# Mutating a nanobody against a ribonuclease P protein

The target was the ribonuclease P protein component from Barnesiella, or possibly one domain of it.

Target sequence: MNDHKLPKNEKLCSRTAIDRLFAEGSSFIVYPIRVVYRIDDSESAPPRFFINIPKRNFKRAVKRVYLRRRIREAYRLNKQILTEPLSRQSRTAHLAFLYLDKNLNDFHFIEKKVVEILERLARKIESQQTPS

Starting nanobody, numbered sequentially along the chain: QVQLVESGGGLVQAGGSLRLSCAASGFTFSRRNIHWYRQAPGKEREWVAAIYAKNGATHYADSVKGRFTISRDNAKNTVYLQMNSLKPEDTAVYYCNVLIVADDYDVDDYWGQGTQVTVSA

Folding the sequences together gives this model.
């Protein structure tokens, strides 16, 4: 009687989970995006993430919405790079994508950087080392 | 206002040592993870080391393990980076960094102005 469907919601929105991510997570930068991440051995759910576009750098919500959508779409199209190795090891991840640039960037540029981030994360997972 | 001020950089010969300091103010220092990053000319800013508030755990990039030691003094609101066995490839501007998560989940990324480390052959 097991439900093998993965949850539809990949958003990380619990304050407790976000606090733990920043307290315990590792991070690196592929400019203009910083990723903060925590790998969890006890879960089989798909990765959850949130995207931060700092209000300090982008006062207008329309610019923050555009950047968030581009990063989300880049992740959606490429997430298998990360989700496949996680699933093979019965692991999941909590992620934060933090946008660092004060200027907008087009989708192609953002996607290239998101792909590089996902590839670096996958290599850490496949080496069986968990950053901490 | 959050402020991070690095000091202790300079010119040193390969094999030498330097100790960097990062004086912090404007936030609850003892509750925050503090990072060192570095940036060589024409290269991306690269993570070097971190010290975590919980348990004082330390982590290092592979390129500096065994040579660099990060530490903190919560009474002085200061983080240190002891750099031993310096190599020319350690030449960079060194920055300390903190991430602060606000109550509304906005994340502020604060950096110091940096301190130059130059390692001559």
């Amino acid at each position: 009687m097991n439900d093998h469907k993965l949850p539809k919601n990949e958003k990380l929105c619990s304050r407790t989970a976000i606090d733990r991510l920043f307290a315990e997570g590792s991070s690196f930068i592929v400019y203009p995006i910083r990723v903060v991440y925590r790998i969890d051995d006890s879960e089989s759910a798909p990765p959850r993430f949130f995207i931060n576009i700092p209000k300090r750098n982008f006062k207008r919500a329309v610019k923050r919405v555009y950047l968030r959508r581009r990063i989300r779409e880049a992740y959606r199209l490429n997430k298998q790079i990360l989700t496949e190795p996680l699933s093979r090891q019965s692991r999941t991840a909590h992620l934060a994508f933090l946008y660092l640039d004060k200027n907008l960037n087009d989708f192609h540029f953002i996607e290239k950087k998101v792909v590089e981030i996902l590839e670096r994360l996958a290599r850490k997972i496949e080496s069986q080392q968990t950053p901490s | 206002q959050v402020q991070l001020v690095e000091s202790g950089g300079g010119l040193v010969q390969a094999g030498g040592s330097l100790r960097l300091s990062c004086a912090a103010s404007g936030f609850t220092f003892s509750r925050r993870n503090i990072h060192w990053y570095r940036q060589a000319p024409g290269k991306e800013r690269e993570w070097v080391a971190a010290i975590y508030a919980k348990n004082g755990a330390t982590h290092y990039a592979d390129s500096v393990k065994g040579r660099f030691t990060i530490s903190r003094d919560n009474a002085k609101n200061t983080v240190y980076l002891q750099m031993n066995s310096l190599k020319p490839e350690d030449t960079a501007v060194y920055y300390c960094n903190v991430l602060i998560v606000a109550d509304d989940y906005d994340v502020d990324d604060y950096w110091g102005q940096g301190t130059q480390v130059t390692v001559s052959a």

All structures and binding outcomes described here were computed by a model, and none was measured.

## Trial 1: D103P and D109N

With D103P and D109N in CDR3, the nanobody was predicted to bind better than the starting design. Asp103 had hydrogen-bonded through its backbone to the target's Arg15, whereas proline made no lasting contact. Asp109 had formed a salt bridge with the target's Arg34 and a backbone hydrogen bond to Arg56. Neutral Asn109 hydrogen-bonded to Arg34 and rested against the target's Leu100. Proline restricts the backbone and may have steadied the loop, but neither mutation was tested alone. This design became the reference, the best so far and the basis for further mutations.

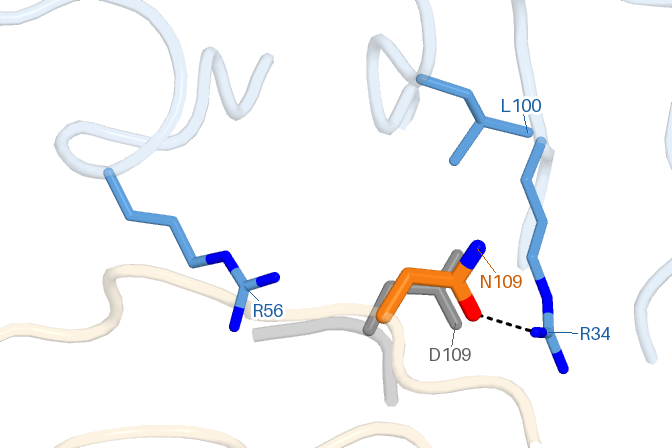
Close-up of D109N with the target's Arg34, Arg56 and Leu100, showing the old side chain in gray, the new one in orange and target residues in blue. These views use one predicted model apiece and draw its polar contacts as dashes; the text counts only contacts that most of the models share.

## Trial 2: H35D and N97S

H35D in CDR1 and N97S in CDR3 had a negative predicted effect, so the reference stayed. His35 had only grazed the target's Ser27 and Arg34, and aspartate formed a salt bridge with that arginine. Ser97 hydrogen-bonded to Arg34 as Asn97 had. These contacts did not explain the loss, although an aspartate enclosed in an interface can pay more for shedding water than its salt bridge returns.

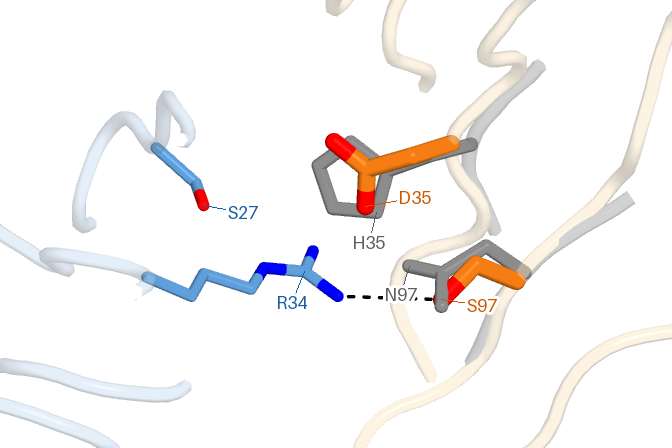
Close-up of H35D and N97S with the target's Ser27 and Arg34.

## Trial 3: H35D and Y105L

Pairing H35D with Y105L in CDR3 gave a design predicted to bind worse, and it was dropped. Asp35 again bridged to the target's Arg34. Leucine preserved Tyr105's contacts with the target's helical Arg15 and Ile18 but, having no hydroxyl, lost the hydrogen bond to Asp19. Elsewhere, the binder's Tyr52 gained hydrogen bonding to the target's Ser26, while the binder's Asp106 stopped leaning against the target's Lys55. H35D was common to both recent losses, making it a suspect without isolating it.

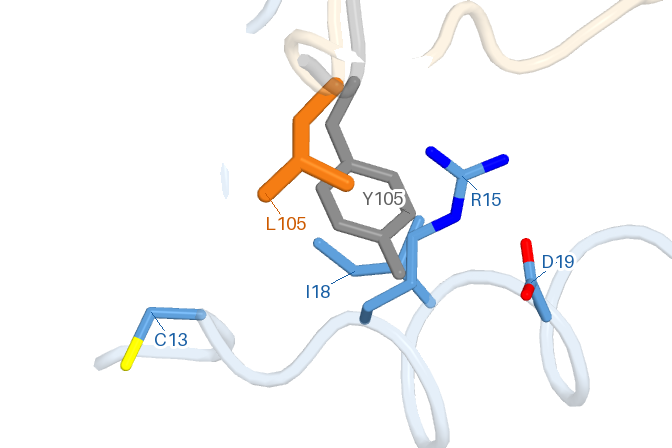
Close-up of Y105L with the target's Cys13, Arg15, Ile18 and Asp19.

## Trial 4: Y52S and N97V

The design carrying Y52S in CDR2 and N97V in CDR3 was predicted to bind far worse and was discarded. In the reference, Tyr52 lay across the target's Glu24 and Gly25, just where a helix ended, and hydrogen-bonded to the Gly25 backbone. The variant could not be placed reliably, so its contacts were unknown. Serine probably lacked the ring's reach, and valine's side chain could not reproduce Asn97's hydrogen bond to the target's Arg34.

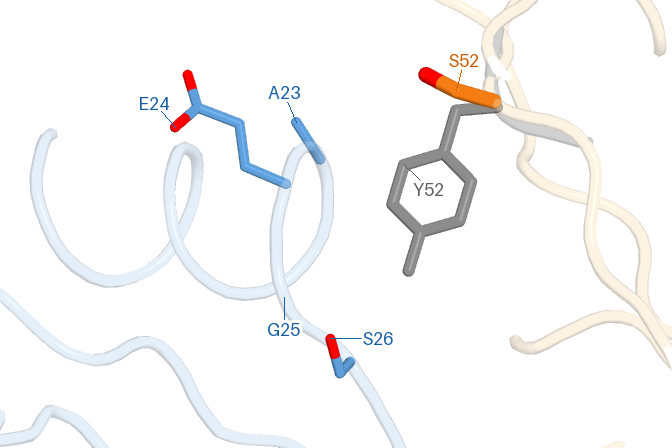
Close-up of Y52S, laid onto the reference pose, with the target's Ala23, Glu24, Gly25 and Ser26.

## Trial 5: D106R and Y110W

For D106R and Y110W, both in CDR3, the predicted effect was strongly negative, and neither was kept. Asp106 had nestled against the target's Lys55 and hydrogen-bonded to its backbone, but arginine merely brushed the target's Asn52. The binder's Asp104 also lost its salt bridge to Lys55. Tryptophan replaced Tyr110's hydrogen bond to the target's Arg56 with a packing contact. A positive charge at 106 plausibly suited this basic loop poorly.

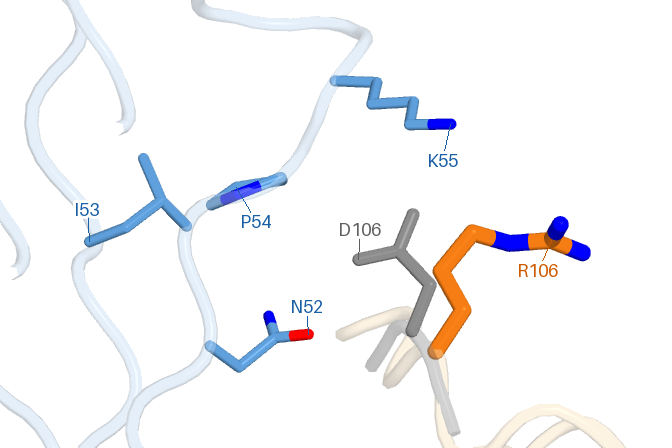
Close-up of D106R with the target's Asn52, Ile53, Pro54 and Lys55.

## Trial 6: V107Y and D108Q

The neighboring CDR3 mutations V107Y and D108Q were predicted to make binding much worse, leaving the reference unchanged. Val107 had fitted against the target's Phe22, Asn52 and Leu98, between helix and strands, with a backbone hydrogen bond to Asn52. Asp108 had lain against the target's Arg56. No trustworthy arrangement emerged for the variant. Tyrosine may have been too bulky for the valine's niche, while glutamine removed a negative charge beside an arginine.

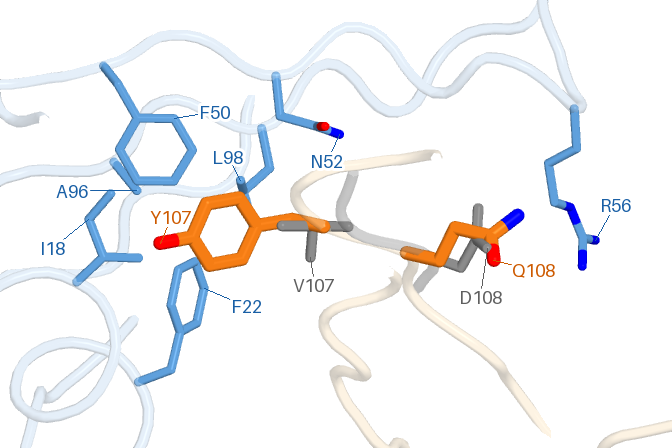
Close-up of V107Y and D108Q, laid onto the reference pose, with target residues including Phe22, Phe50, Asn52, Arg56 and Leu98.

## Trial 7: D106A and V107I

D106A with V107I in CDR3 was predicted to bind far worse and was set aside. The modelled complex was too uncertain to interpret. Alanine lacked the polar side chain that Asp106 had presented to the target's Lys55. Isoleucine is only a methylene larger than valine, so either the niche by the target's Phe22 and Leu98 was very tight or the missing aspartate did much of the harm.

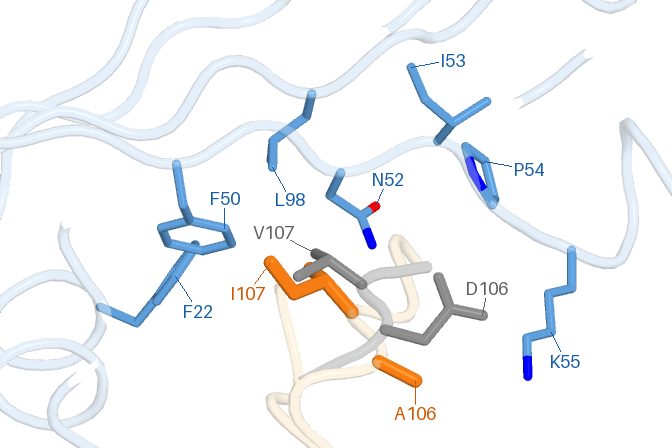
Close-up of D106A and V107I with target residues including Phe22, Asn52, Lys55 and Leu98.

## Trial 8: Y52I and N109T

Combining Y52I in CDR2 with N109T in CDR3 had a large negative predicted effect, and the reference stood. Again, no dependable binding geometry was found. Isoleucine offered neither the flat ring nor the hydroxyl that Tyr52 had brought to the target's Glu24 and Gly25. Threonine, shorter than Asn109, may have struggled to reach the target's Arg34 and Leu100.

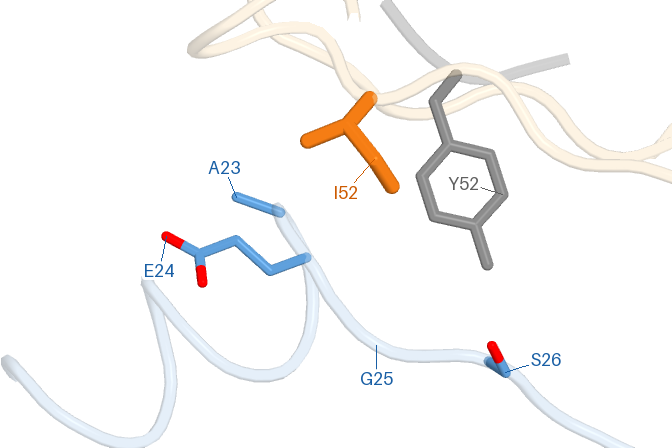
Close-up of Y52I with the target's Ala23, Glu24, Gly25 and Ser26.

## Trial 9: N33D and N97D

After N33D in CDR1 and N97D in CDR3, the nanobody was predicted to bind much worse, so both were abandoned. Its position on the target was unresolved. Asn33 had hydrogen-bonded to the backbone of the target's Phe22 and Ala23. Carbonyls at the end of a helix favor a donor, which asparagine supplies and charged aspartate does not. That mismatch may have outweighed any attraction between Asp97 and the target's Arg34, Asn97's former partner.

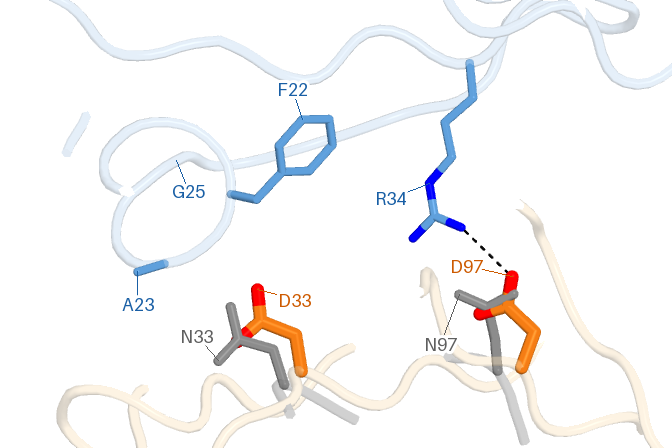
Close-up of N33D and N97D with the target's Phe22, Ala23, Gly25 and Arg34.

## Trial 10: Y52I and D106S

Y52I in CDR2, this time with D106S in CDR3, had a sharply negative predicted effect and was not carried forward. The variant had no credible placement. Isoleucine again removed the tyrosine that met the target's Gly25, and serine, though polar, lacked Asp106's length and charge beside the target's Lys55. Either change could have loosened the complex.

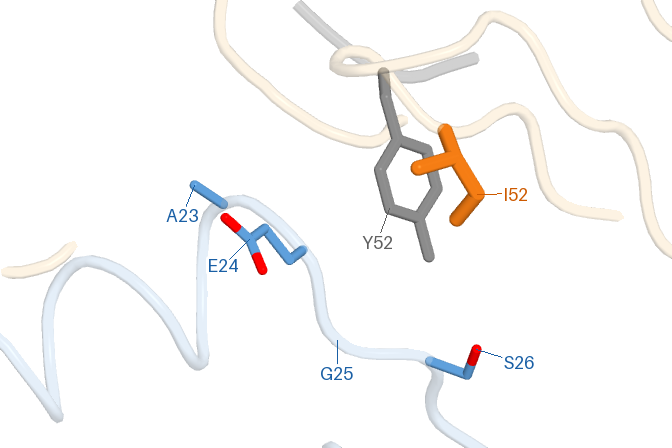
Close-up of Y52I with the target's Ala23, Glu24, Gly25 and Ser26.

## Trial 11: A102R and Y110S

The CDR3 pair A102R and Y110S was predicted to bind better and became the new reference. Ala102 had made no persistent contact, whereas Arg102 hydrogen-bonded through its backbone to the target's Arg15. Ser110 gave up tyrosine's hydrogen bond to the target's Arg56. The binder's Val101 gained a backbone hydrogen bond to Arg15 and settled against the target's Arg15 and Ile18, while the binder's Val107 lost its backbone bond to the target's Asn52. Since the gains involved backbone and a neighbor, the loop may have seated better against the helix, though neither mutation could be credited alone.

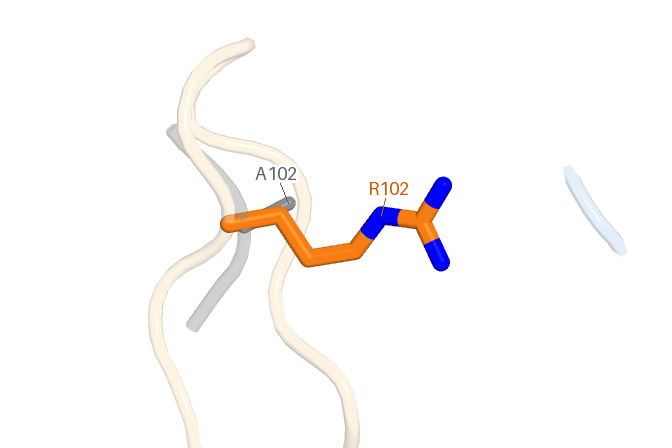
Close-up of A102R, with no target residue near enough to be drawn.

## Trial 12: D104T and D108E

D104T and D108E in CDR3 were predicted to make binding worse than in the new reference, and were dropped. Threonine lost Asp104's salt bridge to the target's Lys55, and the binder's Asp106 let go of that lysine too. Glu108, like the aspartate before it, only skimmed the target's Arg56. The binder's Pro103 gained a backbone hydrogen bond to the target's Arg15, but Val101 no longer rested against that arginine. The weakened hold on Lys55 seemed the likeliest cause.

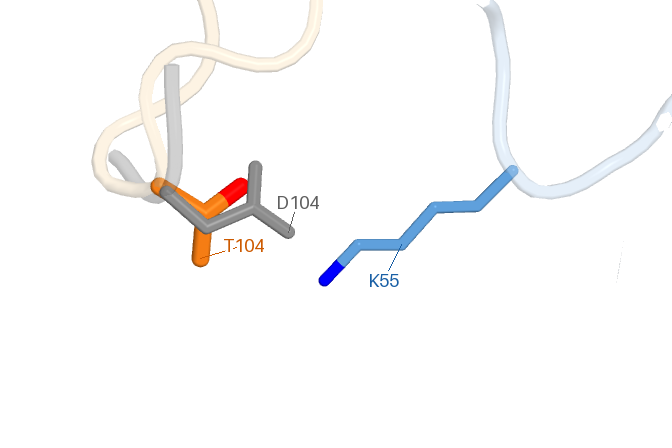
Close-up of D104T with the target's Lys55.

## Trial 13: Y105G and D108N

With Y105G and D108N in CDR3, the predicted effect was negative, so the reference remained. Tyr105 had leaned on the target's Arg15, whereas glycine made only marginal contact with the target's Arg15 and Asn52. Asn108 lost aspartate's faint contact with the target's Arg56. The binder's Val101 and Asp106 also stopped packing against Arg15 and Lys55, respectively. Exchanging a ring for flexible glycine may have slackened the loop.

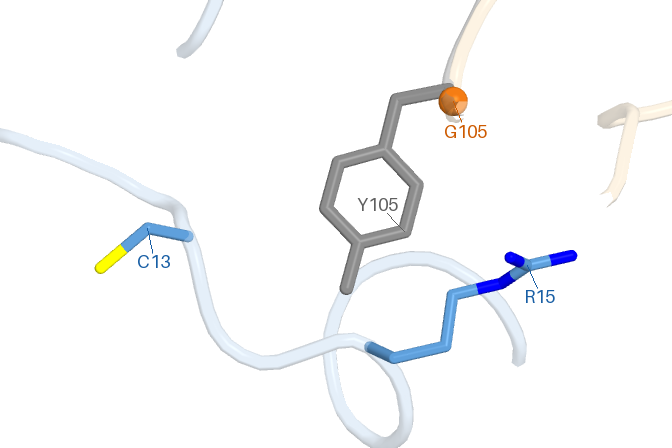
Close-up of Y105G with the target's Cys13 and Arg15.

## Trial 14: V101I and N109T

The nanobody with V101I and N109T in CDR3 was predicted to bind far worse, and neither mutation was retained. Ile101 still met the target's Ile18 and Phe22 but lost valine's packing and backbone hydrogen bond with Arg15. Thr109 scarcely reached the target's Arg34 and Arg56, to which Asn109 had hydrogen-bonded. New CDR2 contacts with the target's Glu24 and Ser26 apparently did not compensate. Even modest changes of shape seemed able to unseat CDR3.

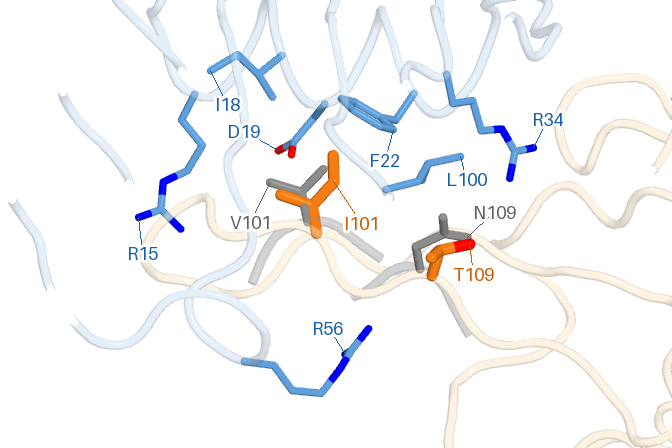
Close-up of V101I and N109T with target residues including Arg15, Ile18, Phe22, Arg34 and Arg56.

## Trial 15: L99N and Y105F

L99N and Y105F in CDR3 produced a large negative predicted effect and were discarded. Leu99 had sat against the target's Phe22, Arg34 and Leu98, but asparagine retained only Phe22. Phe105 preserved tyrosine's contact with the target's Arg15 and also reached Ile18. Placing a polar amide on a largely hydrophobic patch was therefore the more plausible culprit, although the missing hydroxyl at 105 could have contributed.

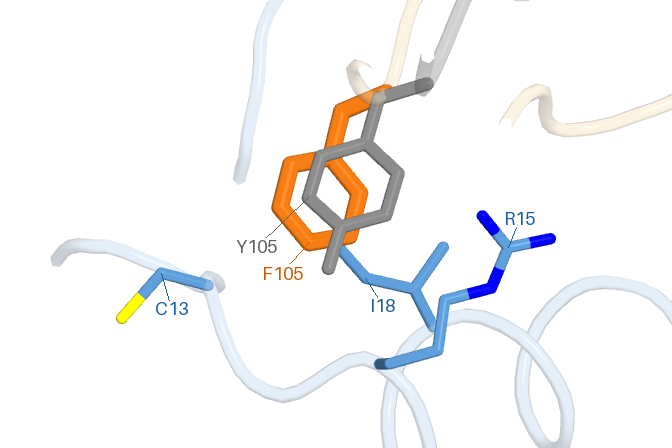
Close-up of Y105F with the target's Cys13, Arg15 and Ile18.

## Trial 16: N97R and L99V

Introducing N97R and L99V into CDR3 gave a design predicted to bind much worse, and the reference was kept. The variant's contacts could not be established. Arginine put a long, positive side chain where Asn97 had hydrogen-bonded to the target's Arg34, inviting repulsion and crowding. Valine was hydrophobic but perhaps too short to span the target's Phe22 and Leu98 as Leu99 had.

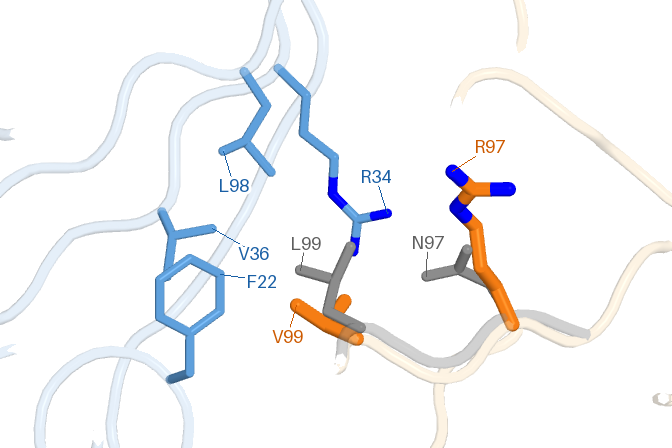
Close-up of N97R and L99V, laid onto the reference pose, with the target's Phe22, Arg34, Val36 and Leu98.

## Trial 17: D104V and D108S

For the CDR3 mutations D104V and D108S, the predicted effect was strongly negative, so neither was adopted. Both new residues lacked lasting contacts, ending Asp104's salt bridge to the target's Lys55 and Asp108's light contact with Arg56. The binder's Val101 and Arg102 lost their backbone bonds to the target's Arg15. New contacts appeared, including a salt bridge from the binder's Glu44 to the target's Lys113, suggesting a shifted fit once the acids facing the basic loop were gone.

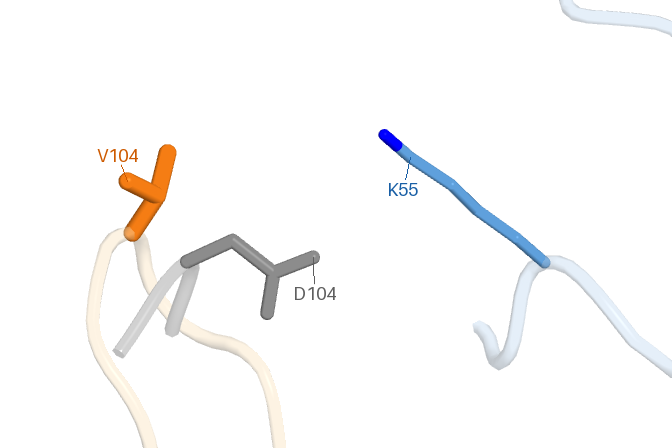
Close-up of D104V with the target's Lys55.

## Trial 18: Y105S and D106N

Y105S together with D106N in CDR3 was predicted to bind far worse and was dropped. Ser105 only grazed the target's Arg15, where tyrosine had rested. Asp106 had hydrogen-bonded to the target's Asn52 and Lys55 backbone, but asparagine hardly engaged either, and the binder's Asp104 lost its salt bridge to Lys55. Since asparagine nearly matches aspartate in shape, the carboxylate itself probably mattered, though the lost ring confounded the comparison.

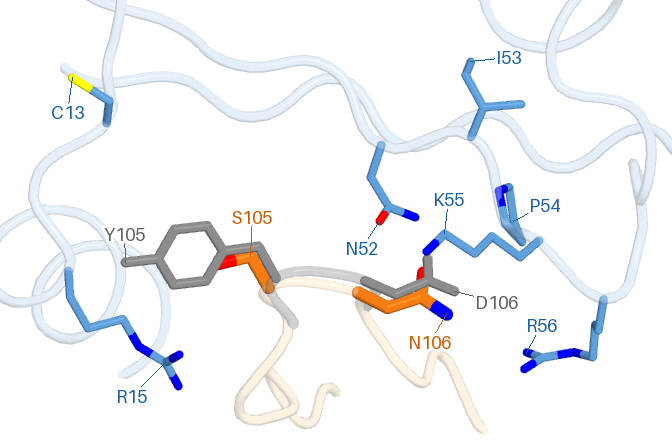
Close-up of Y105S and D106N with target residues including Arg15, Asn52, Lys55 and Arg56.

## The best design

The reference from trial 11, carrying A102R, D103P, D109N and Y110S, was the best overall. It was predicted to bind far better than the starting nanobody, and its interface was modelled with confidence.

Final sequence: QVQLVESGGGLVQAGGSLRLSCAASGFTFSRRNIHWYRQAPGKEREWVAAIYAKNGATHYADSVKGRFTISRDNAKNTVYLQMNSLKPEDTAVYYCNVLIVRPDYDVDNSWGQGTQVTVSA

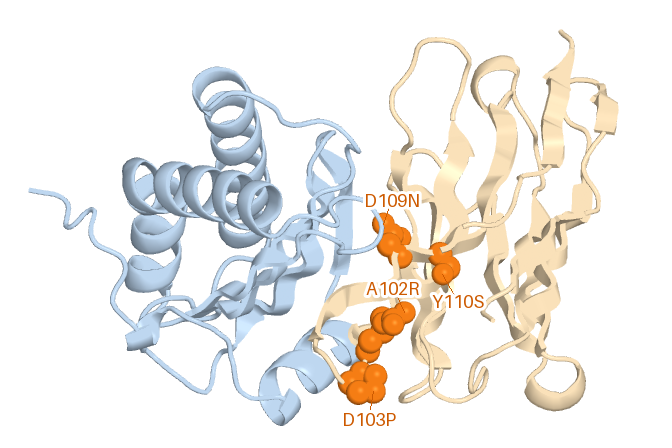
The whole final complex, with the target in pale blue, the nanobody in pale orange and the side chains that differ from the start as orange spheres.

## What the predictions favored for this target

Mutations always came in pairs, so preferences at single positions remained inferences. The predictions favored a hydrophobic center of closely matched size: the binder's Leu99, Val101 and Val107 around the target's Phe22, extending to Ile18 and Leu98. Along the same helix, they favored Tyr105 and the backbone of binder positions 101 and 102 against the target's Arg15. At its end, the target's backbone suited a donor such as the binder's Asn33 and an aromatic such as Tyr52, while the binder's Lys54 paired with the target's Glu24.

The target's Lys55 and Arg56 loop favored aspartates at binder positions 104 and 106, and possibly 108. Its Arg34 was instead well served by the binder's neutral Asn97, Asn109 and framework Tyr37. Tyr37 and Trp111, never varied, also covered the target's Ile29. The room for change lay at binder positions 102, 103, 109 and 110, where the retained mutations may have worked through loop shape.

The predictions argued against resizing the hydrophobic center or making it polar, replacing Tyr52 or Tyr105, removing the acids near the target's Lys55, and pointing arginines at its basic residues. Adding aspartates near Arg34 did not pay off either, even when a salt bridge formed.